Biochemist: The target is a polyketide cyclase from Mycena.

Target sequence: MSHTHSPCITASVLVEASPDVCFDFVRSGMKQTHWALGSMEREEVEPGLFCGTSLFTYNKLYIRIVAQPELRLVDYYTGTSPASLRFGTSTRVIDSSCVGEVAGNALIVMTTWRHSSTSDADWELKSHFWPTEIALIKARIEYEQRSPEQAVAAPQTSAESAA

Starting binder: MKFKEFKKKMKKEVKESDEYSEEEVEIGEEILDLMEMAFDLVEKVPDLKDEKKKILMFLHKRVFESQGDSEVGKFIKKKLEEEFFPDLN

Here is the predicted structure of the unmutated complex.
């Protein structure tokens, strides 16, 4: 399998929300708590720098988010410390009319690149998680569209049920 | 029962009920599709170190945070927890 799928994994999803709404969601480090399967207990430790706990290793993971609004492009730099961040993931949001879908809705395209130190097992795991994560992105954005008060609520870390 | 059987049962029950709007039926179907992805993910990843139940609960939380406060969402969550997570708090 080494040369057929090695360098990156890409997923895409159509979202019934505007490109600006989708871009604001994917650029938000705190909103990642709704969809990022590898990161628990997220907090912002400096402006634009976030820390969470890996579901798989239980180690701290740091994420710096760099957004370019004119392109609706978000780059994610990750590492085990603030001094060792590297580029690994990028998300682009475009108007869905570019693929013949509803104008004013969005297409989200999310790509992750394999680092040379990533084991085959970890890369295989990522390939299964990637489609699930982008499906959660769509689900959360569309939920917030129909429940606007949830768009500004702080993410919850517990499984508290509504009465 | 297996999740596919549960999904079919819930889809039928939600569609045949008078209690849910067309929007809620669609939300219920999205919830069931997302939970199917979660069950499939846990089954396909053998290196999850015997913590499959914890990982499935993590995915369950993400799904219901995003969809779970509708009446149909509450119904499906209750039935799903009764069937697959009897020890869940």
């Amino acid at each position: 399998m080494s040369h057929t799928h090695s360098p990156c994994i890409t997923a895409s999803v159509l979202v019934e929300a505007s490109p600006d709404v989708c871009f604001d969601f994917v650029r938000s480090g705190m909103k990642q708590t709704h969809w990022a399967l590898g990161s628990m207990e997220r907090e912002e430790v400096e402006p634009g720098l976030f820390c969470g706990t890996s579901l798989f290793t239980y180690n701290k993971l740091y994420i710096r988010i760099v957004a370019q609004p004119e392109l609706r492009l978000v780059d994610y730099y990750t590492g085990t410390s603030p001094a060792s961040l590297r580029f690994g993931t990028s998300t682009r949001v475009i108007d869905s009319s570019c693929v013949g879908e509803v104008a004013g809705n969005a297409l989200i395209v999310m790509t992750t690149w394999r680092h040379s130190s990533t084991s085959d097992a970890d890369w295989e795991l990522k390939s299964h998680f990637w489609p699930t994560e982008i499906a959660l992105i769509k689900a959360r954005i569309e939920y917030e569209q129909r429940s606007p008060e949830q768009a500004v609520a702080a993410p919850q870390t517990s499984a508290e049920s509504a009465a | 029962m297996k999740f596919k059987e549960f999904k079919k049962k819930m889809k039928k029950e939600v569609k045949e009920s008078d209690e849910y709007s067309e929007e809620e039926v669609e939300i219920g179907e999205e919830i069931l599709d997302l939970m199917e992805m979660a069950f499939d993910l846990v089954e396909k990843v053998p290196d999850l170190k015997d913590e499959k139940k914890k990982i499935l609960m993590f995915l369950h939380k993400r799904v219901f945070e995003s969809q779970g406060d509708s009446e149909v969402g509450k119904f499906i969550k209750k039935k799903l927890e009764e069937e697959f997570f009897p020890d869940l708090n």

Structural biologist: Every structure and every effect on binding discussed here comes from computation rather than experiment.

Biochemist: What happens with the binder mutations S66E and K74T?

Structural biologist: S66, in helix 3, rests against the target's A139 and R140, while K74 in helix 4 has no lasting contact. By the model, this variant is far less likely to bind. E66 keeps R140 but loses A139, and the binder's E65 loses its backbone hydrogen bond to R140. T74 still has no partner, so I suspect glutamate fits poorly, though the pair doesn't prove it.

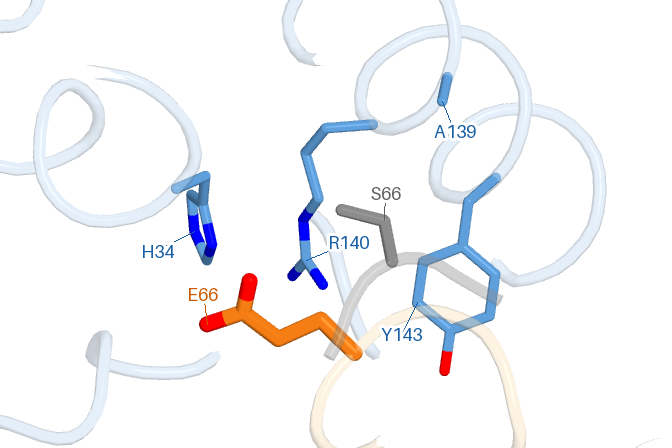
S66E near target A139 and R140, with the old side chain gray, the new one orange and target residues blue. In every panel, a dashed line is a polar contact in that particular model; the text goes by what most predictions agree on, which may be fewer bonds.

Biochemist: And F58E with S66N?

Structural biologist: F58, also in helix 3, lies against target L37, M40 and L55, and S66 against A139 and R140. The model rates this one more likely to bind, making it the working design. E58 keeps M40 and L55, N66 keeps both of serine's partners, and the binder's R62 gains hydrogen bonds to target S39 and the A36 backbone. Better anchoring of R62 may be the benefit, but I can't assign it to either mutation.

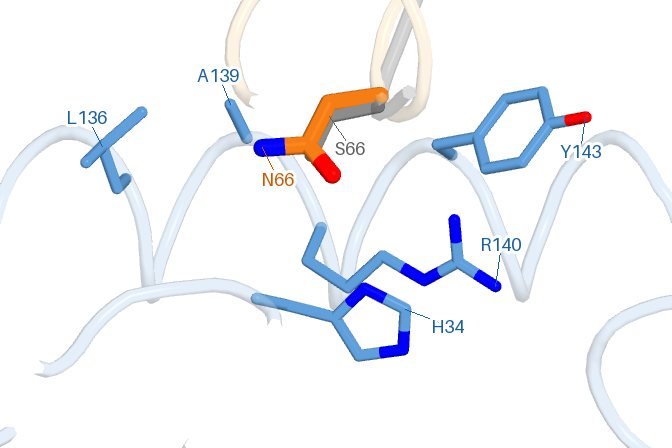
S66N beside target A139, R140 and Y143.

Biochemist: What about adding Q67F?

Structural biologist: Q67, in the loop after helix 3, hydrogen-bonds to target R146. Binding is predicted to be more likely, so F67 joins the working design. Its ring settles on target A139, and R146 now bonds to the backbone of binder N66. The phenylalanine probably covers a small nonpolar patch while the arginine still has a partner.

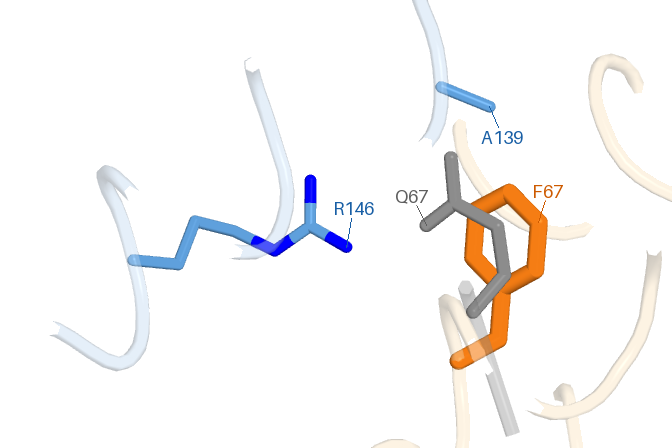
Q67F with target A139 and R146.

Biochemist: How do L41H and D69Q fare?

Structural biologist: L41 in helix 2 nestles against target F56, H128 and F129, and the loop residue D69 hydrogen-bonds to target S147. The pair leaves the design far less likely to bind, by the model. H41 hydrogen-bonds to target T132 and the H128 backbone but loses F56, while Q69 trades S147 for contact with Y143. The new bonds may not repay the cost of burying a polar ring among aromatics.

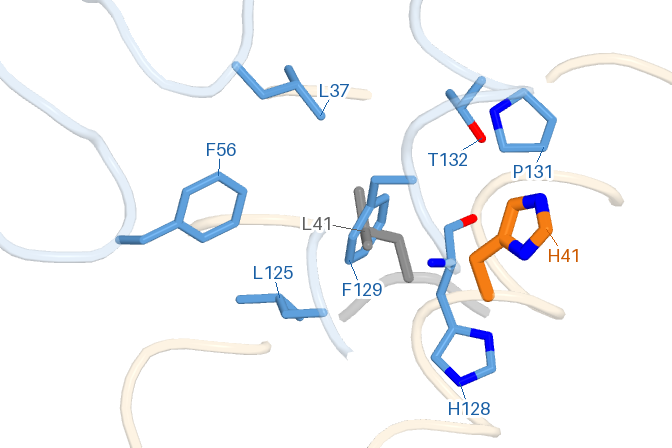
L41H among target F56, H128, F129 and T132.

Biochemist: What does N66F do alone?

Structural biologist: N66 touches target A139, R140 and Y143, and its backbone bonds to R146. With phenylalanine, modelled binding is far less likely. F66 leaves A139 and R140 to lie against target H34, Y143 and Q150, and the binder's distant L41 and V45 lose target F56. That suggests the ring is too bulky and shifts the whole binder.

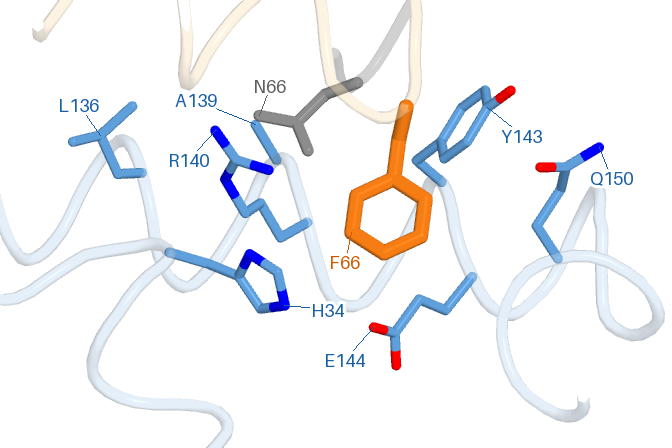
N66F near target H34, A139, Y143 and Q150.

Biochemist: And R62H?

Structural biologist: R62 reaches from helix 3 to hydrogen-bond with the target backbone at T33, A36 and S39. The model makes this variant far less likely to bind. H62 bonds to the backbone of target H34 and touches L37 and L136, but the original network is gone. Histidine presumably lacks the reach and the spread of donors that let arginine engage backbone carbonyls.

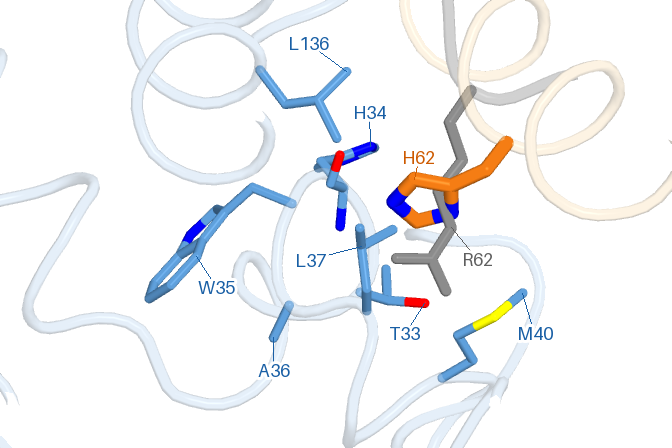
R62H with target T33, H34, A36, L37 and L136.

Biochemist: What comes of E30K with L59I?

Structural biologist: E30 in helix 2 sits near the target's similarly charged E142, and L59 in helix 3 touches target L55. Binding becomes far less likely in the model. K30 forms a salt bridge with E142 but approaches the target's positive R146, I59 shifts to target L37, and contacts with target F56 and Y58 are lost elsewhere. The lysine may just exchange one repulsion for another, or the branched isoleucine may disturb the fit.

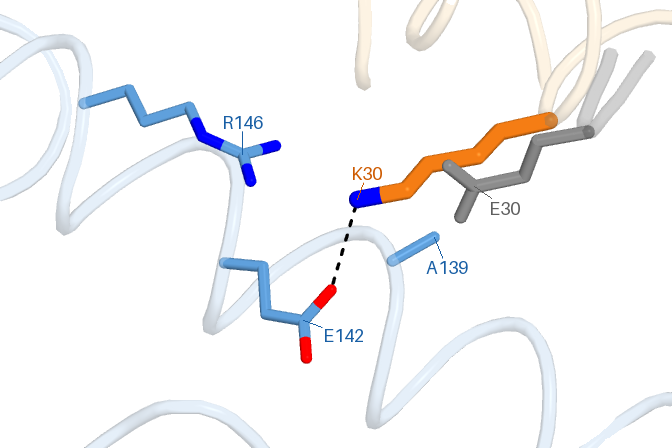
E30K near target E142 and R146.

Biochemist: How about E58L and D69E?

Structural biologist: E58 leans on target L55, and D69 bonds to target S147. Together the mutations make predicted binding far less likely. L58 still meets L55, but E69 only grazes target Y143, and the binder's E51 loses its hydrogen bond to target Y58. The lost polar contacts could be responsible, with leucine adding no new partner to compensate.

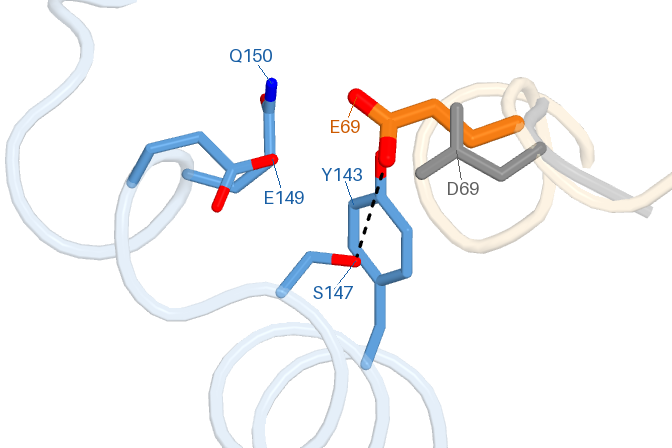
D69E near target Y143, S147 and E149.

Biochemist: And L34F with L41I?

Structural biologist: Both are in helix 2, L34 against target A135, and L41 against F56, H128 and F129. This variant is far less likely to bind, the model says. F34 spreads across target A135, L136 and A139, but the binder's M37 loses A135, and both I41 and V45 lose F56. The ring may crowd its neighbor, or isoleucine may have the wrong shape for the aromatic patch.

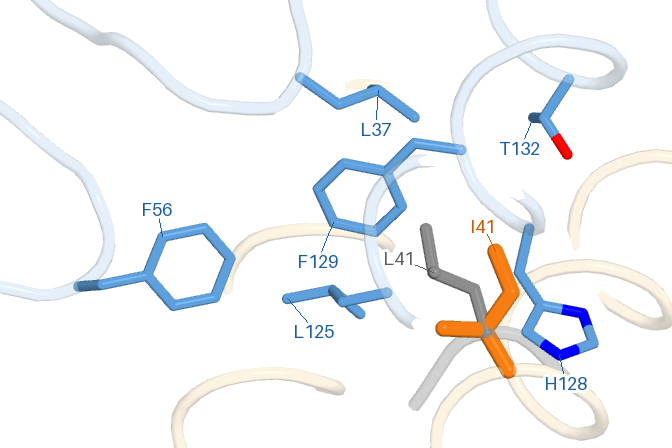
L41I among target F56, H128 and F129.

Biochemist: What do K54R and N66Q give?

Structural biologist: K54 in helix 3 only brushes target Y58, while N66 sits against target A139, R140 and Y143. By the model, the result is less likely to bind. Yet R54 hydrogen-bonds to target Y58 and the L55 backbone, and Q66 to R140. Binder L41 loses target F56 and binder R62 its bond to target A36, which may outweigh those gains.

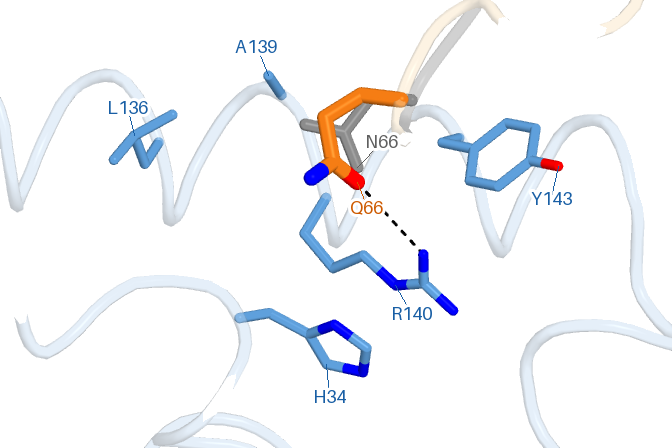
N66Q beside target A139, R140 and Y143.

Biochemist: What about L41F with K44Q?

Structural biologist: L41 occupies the target's aromatic patch, and K44, at the end of helix 2, touches target H128. The model finds binding about as likely as before, so the working design stays. F41 keeps leucine's partners and adds target L37 and L125, Q44 keeps H128, and binder E51 loses its bond to target Y58. The patch seems to accept a larger hydrophobic residue, without a net gain in this pairing.

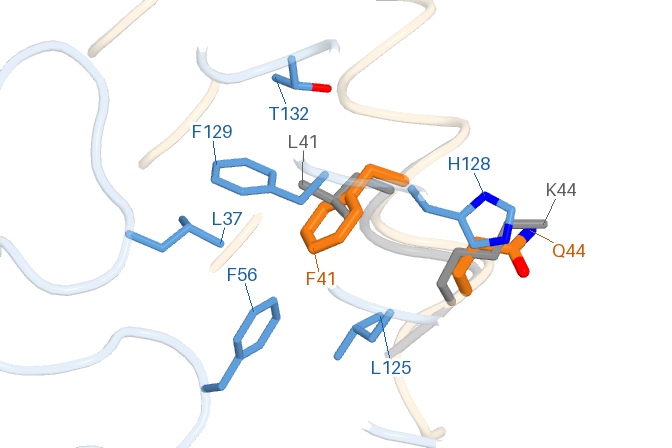
L41F and K44Q with target L37, F56, L125, H128 and F129.

Biochemist: And K44R with F67I?

Structural biologist: K44 rests on target H128, and F67 on target A139. Predicted binding is far less likely. R44 adds a hydrogen bond to H128, but I67 merely skims target Y143 and R146, and binder N66 loses A139 and its backbone bond to R146. Removing the ring probably unsettles this corner, although R44 could contribute.

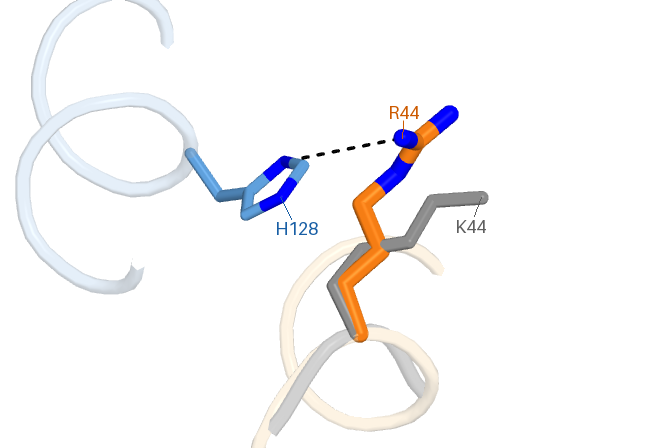
K44R beside target H128, with the old binder laid onto the new pose.

Biochemist: What if L41H is paired with V63L?

Structural biologist: L41 contacts target F56, H128 and F129, whereas V63 in helix 3 hardly reaches target L136. The model judges this far less likely to bind. It cannot place the binder reliably, so contacts can't explain the result, though it fits the idea that histidine suits position 41 poorly.

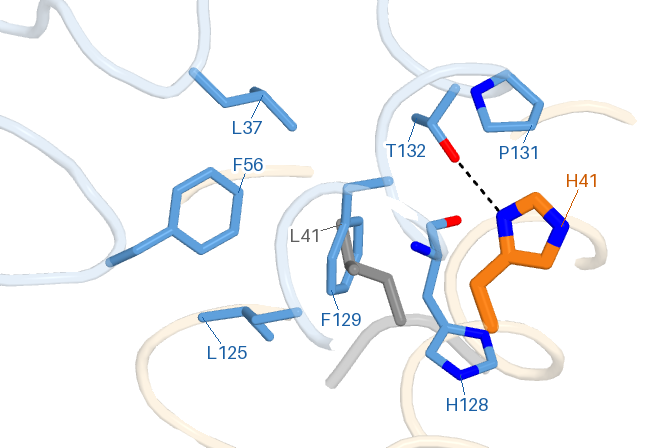
L41H with target F56, H128 and F129.

Biochemist: How does E65L do?

Structural biologist: E65 in helix 3 hydrogen-bonds to target H34. Leucine makes binding far less likely, by the model. L65 lies against target T33 and H34, but its side chain cannot hydrogen-bond. The binder gains contacts with target Y143 and R146 while losing others with F56 and Y58, so the glutamate may help set its orientation.

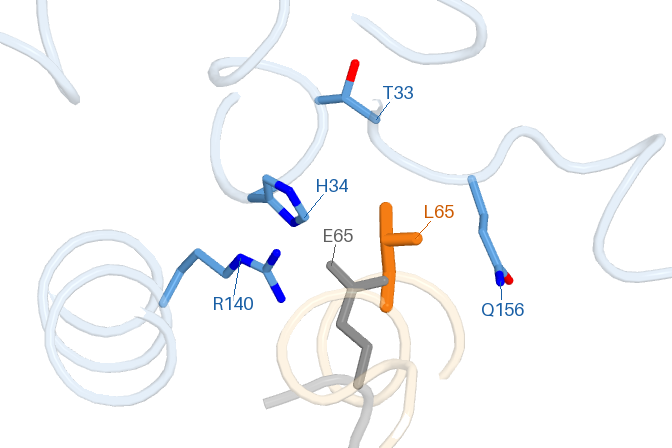
E65L near target T33, H34 and R140.

Biochemist: And K44M with D47L?

Structural biologist: K44 touches target H128, and D47, in the following loop, has no regular partner. This variant is more likely to bind according to the model, and becomes the working design. M44 stays on H128, and L47 lightly touches target F56. Nonpolar side chains may suit the rim of the aromatic patch better than charges, but the contacts change little and neither mutation is isolated.

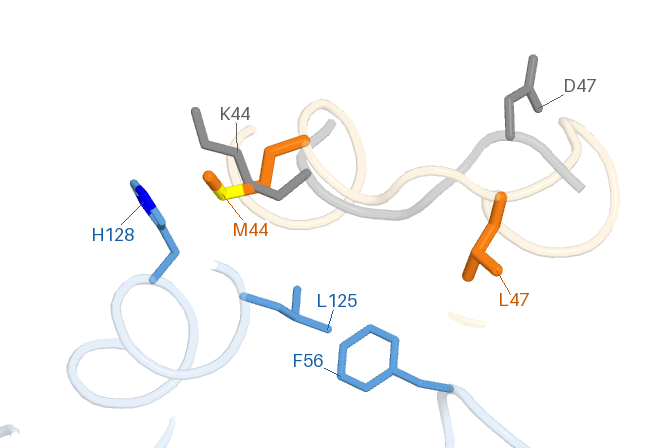
K44M and D47L with target F56, L125 and H128.

Biochemist: Which design is best overall?

Structural biologist: The one carrying K44M, D47L, F58E, S66N and Q67F. By the model it is far more likely to bind than the start, and its interface is confidently predicted.

Final binder: MKFKEFKKKMKKEVKESDEYSEEEVEIGEEILDLMEMAFDLVEMVPLLKDEKKKILMELHKRVFENFGDSEVGKFIKKKLEEEFFPDLN

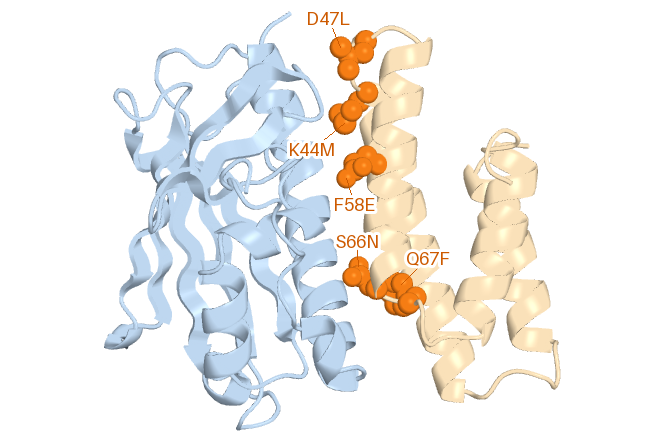
The final complex, with the target pale blue, the binder pale orange and side chains that differ from the start as orange spheres.

Biochemist: So what does this target want from a binder?

Structural biologist: The predictions favor a nonpolar face along helix 2 and the next loop. Binder L34 and M37 cover target A135, leucine or phenylalanine at 41 meets target F56, H128 and F129, and binder M44, V45 and L47 line the rim.

Toward the end of helix 3 they favor specific polar residues: arginine at 62 for the target's T33 to S39 stretch, glutamate at 65 for H34, and a compact asparagine at 66 against A139 and R140. Phenylalanine at 67 then covers target A139.

They disfavor histidine at 62, leucine at 65 and phenylalanine at 66. Less certainly, since the evidence comes from paired mutations, they also argue against histidine or isoleucine at 41, longer polar side chains at 66 or 69, and losing the ring at 67. Extra hydrogen bonds or salt bridges bring no predicted gain in variants that give up contact with the target's F56.